The target, an alpha/beta fold hydrolase from Deinococcus (possibly just one domain of it): MQPGKRSTTLLAGLTLSLLGTALAGGSTDTVGAQEGFLDVNGARIHYVSVGQGTPMLLLHGYPLSGELFSRNRAALAAAGYRVITIDHRGYGQSVAPASDPGSLQTYASDALAVMDQLKVPKAIIGGMSMGGPIVFEMYRTAPQRFMGMILIDTIA

The starting binder, a 125-residue nanobody: QVQLVETGGGLVQAGGSLRLSCAASGRSISMLVVAWFRQAPGTEREFVALILPDGSTEYADSVKGRFVISRDNDKNMAYLQMNSLKSEDTAIYYCGASSIFLPDLFSDASRWAYWGQGTQVTVSS

Co-folded model of the target and the binder:
């Protein structure tokens, strides 16, 4: 069976915005596109997933957001990766609970929980700059979740 | 982008110790995984040890408990302390580096982007 295409059909309000971007066609940055919010560890975490294939999770550094990777998602998706980015709790569109605004351990736990909710048991995991320590913490606590690790000094 | 230069090789008696140094230039190693590989005549490069930027390490079974890899990001250096040396440790030792770490494939030398020229270690009986 060759599924060729993947589309997400959502509730009327959500599907209108996602359908408009995800199914526009003609651009590789719309293939398998998903965006939304996940409730993890008491936080509400914004994520973007583009593409189909080998999962790749990219973690932004302080004080940025997952939009740091916005131009890279399309290129990496075209290369055969499912590129997932998140905004850490309290950054970008993500919301941290007042009781736990964030820590290295919390950011790592959130990222692992996002992988669980997106049904990604293993991924290539990368971090830019201060995102690197979060990747190291994820590796320390859950090395079995890593296909590989990418350490990024700067993004052009 | 990064140049790596190994030093500290030489002739040592079995049971002795030797410390190798890997000096990096052109780029900081603070976001690079650093490894040591070795190659005896007629063999492929063999993984010895690696160290992640946070200090986490992996060792080949043949050297575990005898060799210690370390790094000093401020000095842009990595080291391999080799204790209880055996004749089978005789090889050219290479320092390697990469911004990519593959937990299932790190022993494959082709997965490493940067290499030094190597330093000879000879262990006599």

The site centered on the target's G148–I152 strand and a neighboring helix bearing F136 and Y139, a mostly hydrophobic surface with the charged K122 and D153 in nearby loops. All three of the nanobody's CDR loops reached it. Residues are numbered sequentially along each chain, without an antibody numbering scheme. Every structure and outcome here was predicted rather than measured, and real binding may differ.

Each candidate was compared with the parent sequence, the best design up to that point. The first carried three swaps: M31→D, L52→R and S99→D. In CDR1, M31 had rested against the target's L151 and D153. In CDR2, L52 had leaned on the target's Y139, and in CDR3, S99 had made a backbone hydrogen bond with L151. The modelled interaction got much weaker, and the binder had no reliable placement. Three new charges on a largely greasy surface were probably costly, though no single one can be blamed.

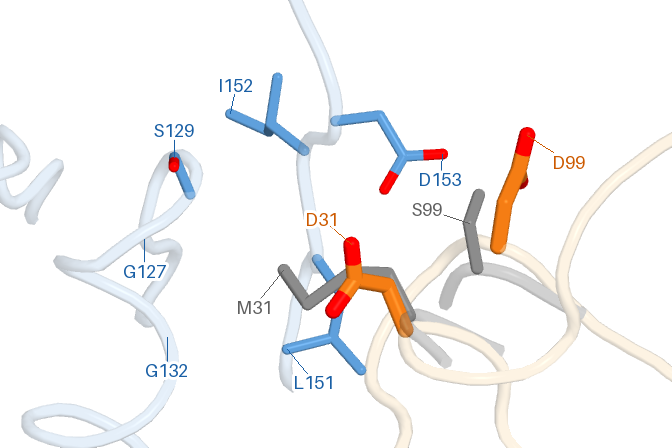
M31→D and S99→D near the target's S129, L151 and D153, with old side chains gray, new ones orange and target residues blue. Throughout, dashed lines are the polar contacts of just the one model drawn; the text goes by what most predictions agree on, which may be fewer bonds.

The next candidate combined R27→S, F101→L and L102→Q. R27, in CDR1, had formed a salt bridge with the target's D153. In CDR3, F101 had lain against Y139 and M149 and hydrogen-bonded to the M149 backbone, while L102 grazed M147 and G148. The result was a far weaker modelled interaction, with no dependable pose. Giving up a charge pair, an aromatic ring and a hydrophobic side chain together may have removed too much.

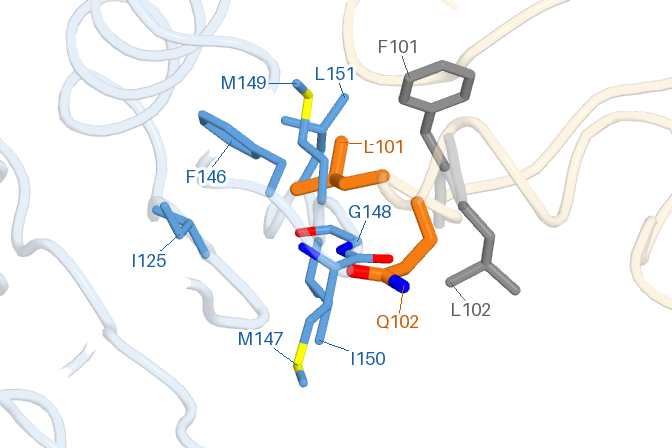
F101→L and L102→Q beside the target's M147, G148 and M149.

I100→Y changed a single CDR3 residue that had only brushed the target's M149. The modelled interaction weakened sharply, and the binder's position became uncertain. So light a contact hardly explains this, but a bulky ring may fit poorly between the two residues that bonded to the target's strand.

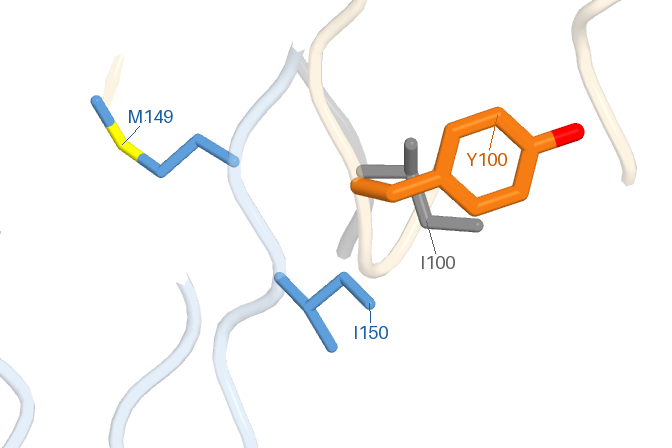
I100→Y with the target's M149 and I150.

Another candidate joined P53→F in CDR2 with R111→A and W112→Y in CDR3. P53 had sat against the target's F136 and L151, and the other two had no consistent contact. The modelled interaction stayed about as strong, and the parent sequence was kept. The binder shifted: F53 touched M149 as well as F136 and L151, A111 grazed T8, and I100 and P103 settled against G148 and Y139, respectively. Meanwhile, R27's salt bridge, L52's contact with Y139 and S99's backbone bond disappeared. Gains and losses seem to have cancelled.

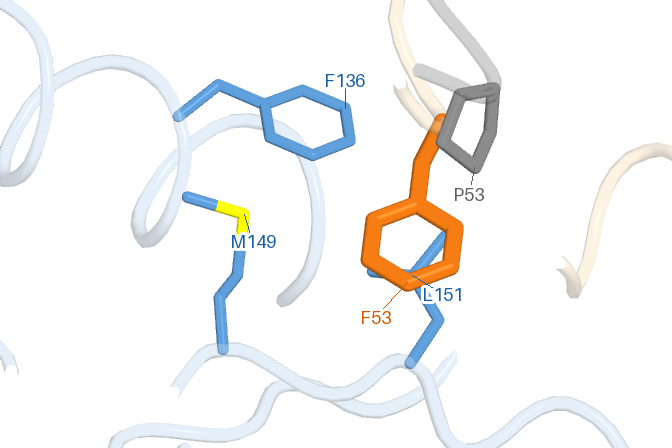
P53→F among the target's F136, M149 and L151.

S99→D was then paired with P103→H. S99 had supplied the backbone bond to the target's L151, and P103, in CDR3, had lightly touched Y139, F146, M147 and G148. This made the modelled interaction much weaker and left no trustworthy pose. Either swap might have disturbed the way CDR3 lay along the strand.

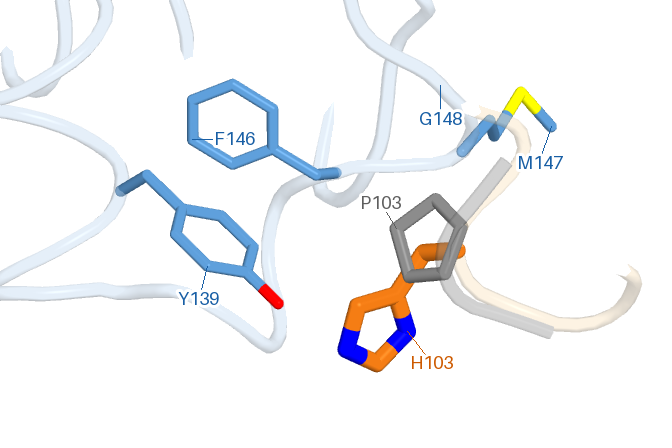
P103→H near the target's Y139, F146, M147 and G148.

R27→N, tested alone, replaced the arginine that paired with the target's D153. The modelled interaction got weaker. N27 made no lasting contact with the target, presumably because a short, neutral amide has neither the reach nor the charge to stand in for arginine.

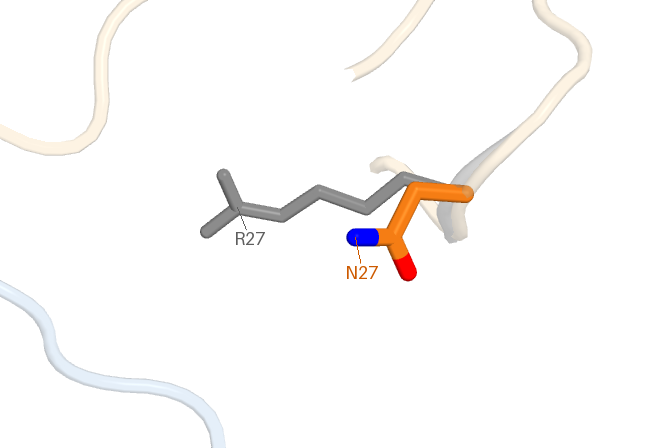
R27→N, with no target residue near enough to draw.

P103→M was also tried by itself, replacing the proline that skimmed the target's Y139 and F146–G148. A much weaker modelled interaction followed, without a well-defined pose. Proline restricts the backbone, so its value may have lain in shaping CDR3 more than in its faint contacts.

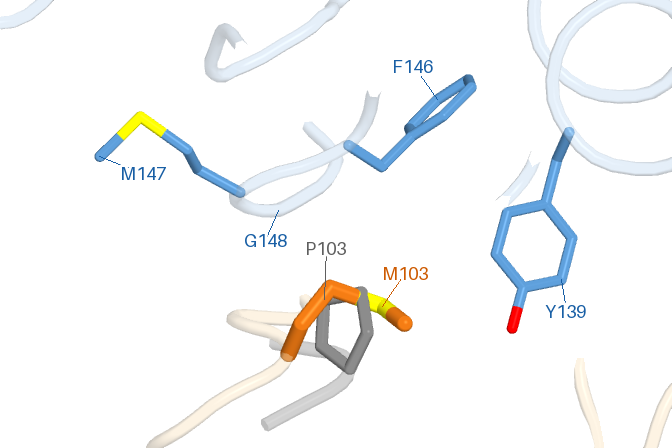
P103→M beside the target's Y139 and F146–G148.

Three CDR3 swaps came next: S99→T, P103→E and D104→W. Along with the serine that bonded to the target's L151 and that same proline, they replaced an aspartate that had formed a salt bridge with K122. The modelled interaction lost much of its strength, and the binder could not be placed with confidence. Losing the proline may have been enough, so this says little about the salt bridge.

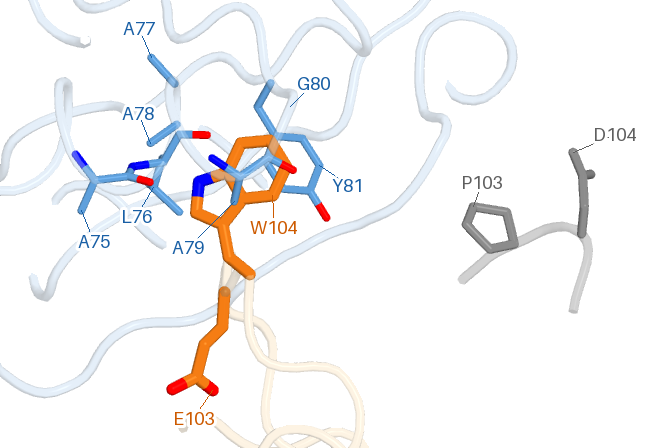
P103→E and D104→W, shown with the target's A75–Y81 stretch.

P53→V, S99→Y and P103→W put hydrophobic or aromatic side chains at positions that had met the target's F136 and L151, the L151 backbone, and the patch around F146, respectively. The modelled interaction was far weaker, with no convincing pose. Two large rings in CDR3 and the loss of two prolines could have upset the loops' shapes.

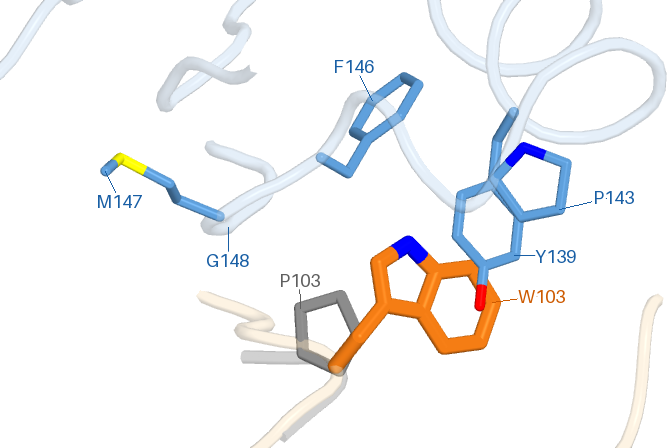
P103→W near the target's Y139, P143 and F146.

L105→E changed a CDR3 leucine that had no regular contact with the target. The modelled interaction got stronger, and this candidate became the parent sequence. E105 made no steady contact either, although the binder's M31 now rested on the target's S129. The contacts offer little explanation; perhaps glutamate suited a water-facing position and helped the loop settle.

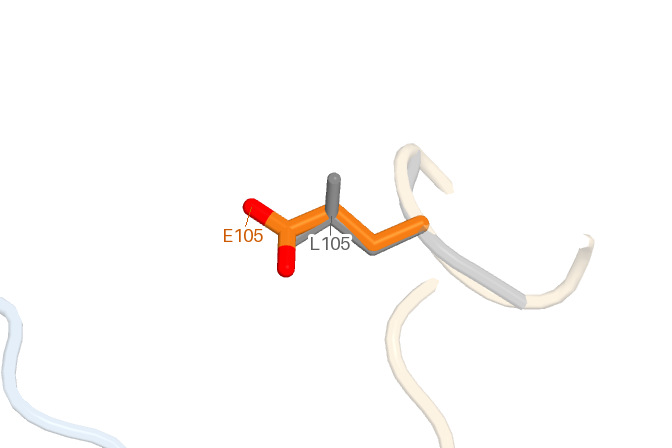
L105→E, with no target residue close enough to be shown.

On that background came D54→M in CDR2, with S107→A and D108→S in CDR3. D54 had lain against the target's F136, while the other two had no persistent contact. The modelled interaction strengthened, and all three swaps passed into the parent sequence. M54 touched both F136 and Y139, the binder's M31 also reached F136, and A107 and S108 stayed clear of the target. Methionine plausibly suits an aromatic patch better than a charged aspartate does, but it was not tested apart from the other two swaps.

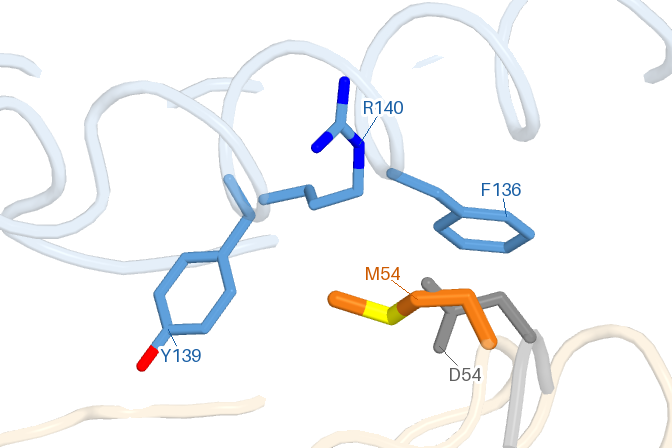
D54→M against the target's F136, Y139 and R140.

M54→Y then exchanged the methionine spanning the target's F136 and Y139 for an aromatic residue. The modelled interaction got much weaker. Y54 kept F136 but touched P133 in place of Y139, and the binder's M31 picked up a contact with D153. A broad, rigid ring apparently could not fit this spot the way a flexible chain did.

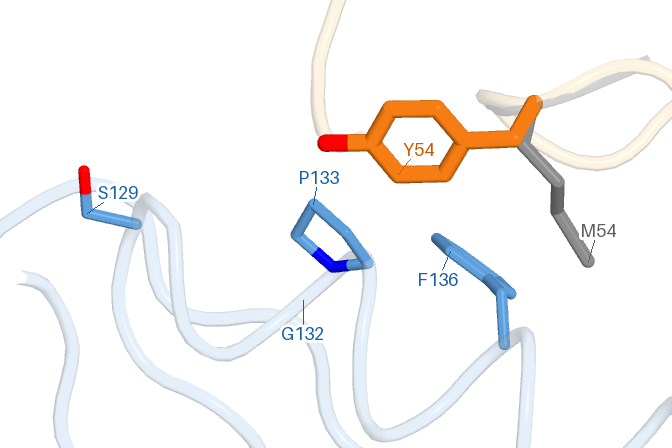
M54→Y near the target's G132, P133 and F136.

S99→D appeared again, this time with P103→Y. In the parent sequence, S99 bonded to the target's L151 backbone and P103 just grazed F146, M147 and G148. The modelled interaction came out weaker, despite several new contacts. D99 kept the backbone bond and added a hydrogen bond to T15. Y103 hydrogen-bonded to Y139 and the M147 backbone and lay against F146 and M147. Elsewhere, the binder's M54 reached M149, L102 met I124, and D104 paired with R6. However, F101 lost its contact with Y139, and that loss, or the missing proline, may have outweighed the additions.

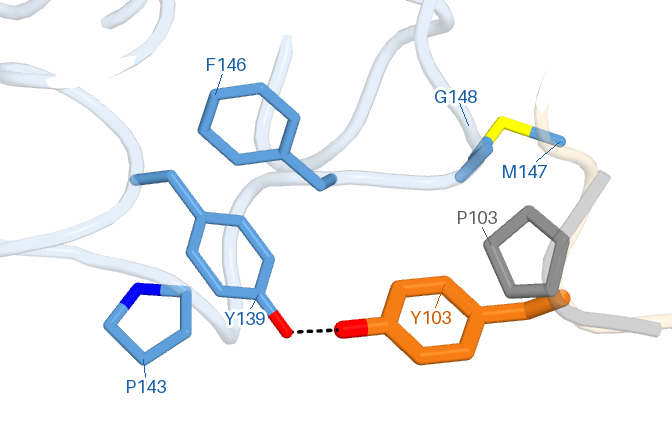
P103→Y with the target's Y139, F146 and M147.

The following candidate carried S56→K, S99→N and I100→T. S56, in CDR2, had lightly touched the target's Y139, S99 had its backbone bond to L151, and I100 had brushed M149 and I150. Together the swaps weakened the modelled interaction. K56 lay against Y139, N99 kept the backbone bond and added another hydrogen bond to the L151 backbone, T100 pressed on I150, and M31 gained D153. These contacts do not account for the decline, though moving polar groups out of water and onto a hydrophobic surface may have carried a cost.

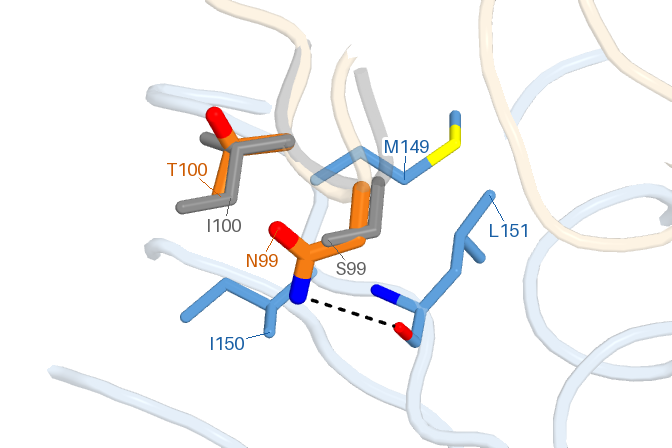
S99→N and I100→T along the target's M149, I150 and L151.

M31→S and F101→V shortened two side chains. By now M31 was nestled among the target's S129, G132, F136 and L151, while F101 leaned on Y139 and bonded to the M149 backbone. The modelled interaction became far weaker, and no pose could be trusted. Both swaps probably left hydrophobic surface uncovered, but their shares cannot be separated.

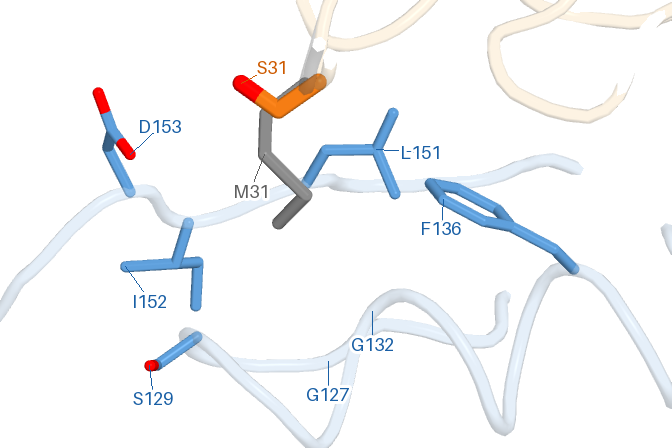
M31→S amid the target's S129, G132, F136 and L151.

R111→N and A113→Q altered two residues near the end of CDR3, neither in steady contact with the target. The modelled interaction grew stronger, and both swaps joined the parent sequence. N111 lightly touched the target's T8, and Q113 did the same at T15. Neutral polar side chains may suit these helical threonines, but such slight contacts explain little, and neither swap was tried alone.

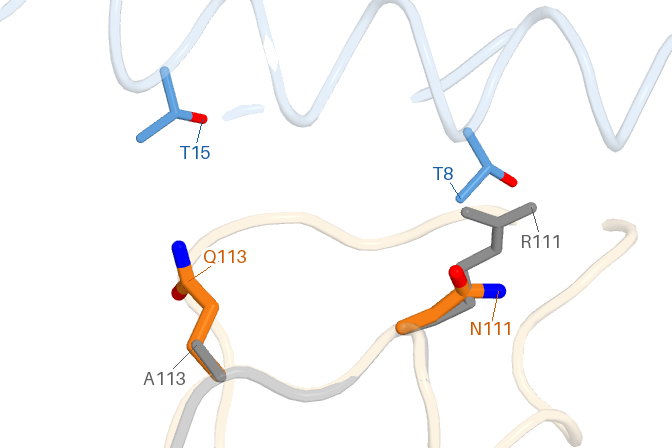
R111→N and A113→Q near the target's T8 and T15.

F101→H replaced the ring that lay against the target's Y139 and M149, at a position also bonded to the M149 backbone. The modelled interaction was much weaker. H101 preserved the backbone bond but lost both side-chain contacts, suggesting that the position needed phenylalanine's larger, nonpolar face as well as the hydrogen bond.

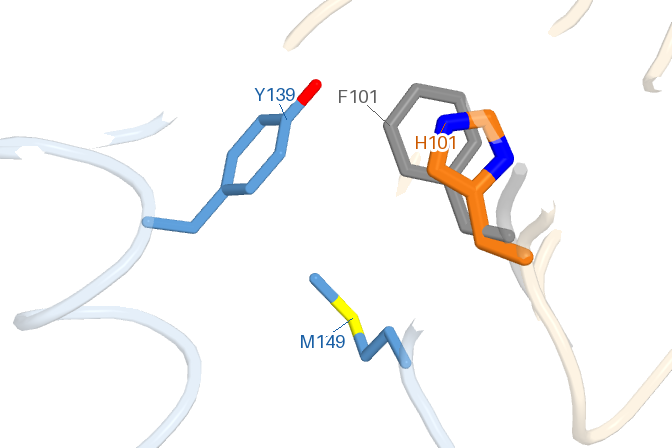
F101→H beside the target's Y139 and M149.

The best design overall carried D54→M, L105→E, S107→A, D108→S, R111→N and A113→Q. Its modelled interaction was much stronger than the starting binder's, and its interface was predicted with confidence.

Its sequence: QVQLVETGGGLVQAGGSLRLSCAASGRSISMLVVAWFRQAPGTEREFVALILPMGSTEYADSVKGRFVISRDNDKNMAYLQMNSLKSEDTAIYYCGASSIFLPDEFASASNWQYWGQGTQVTVSS

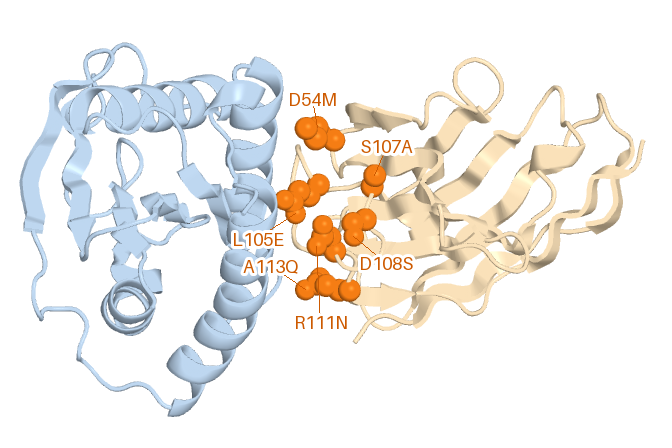
The final complex, with the target pale blue, the binder pale orange and side chains that differ from the start as orange spheres.

The predictions favor a binder that lays CDR3 along the target's strand, with backbone bonds from S99 to L151 and from F101 to M149, and surrounds that pairing with hydrophobic side chains. Position 101 did best with phenylalanine against Y139 and M149. Flexible methionines suited position 31, among S129, G132, F136 and L151, and position 54, across F136 and Y139. The binder's L52 and P53 helped cover the same aromatic patch, while I100 and L102 met the helix bearing the target's T8 and L11. At position 27, the predictions favor a long, positive side chain that can reach D153.

They disfavor tyrosine at 54 or 100, histidine at 101 and asparagine at 27. Every candidate that replaced S99 or P103 also fared worse, although only the proline was changed in isolation. Extra contacts were no guarantee of a stronger modelled interaction. The room for improvement lay mostly in the later part of CDR3, where glutamate at 105 and the pair of neutral amides at 111 and 113 were favored while the central contacts stayed in place.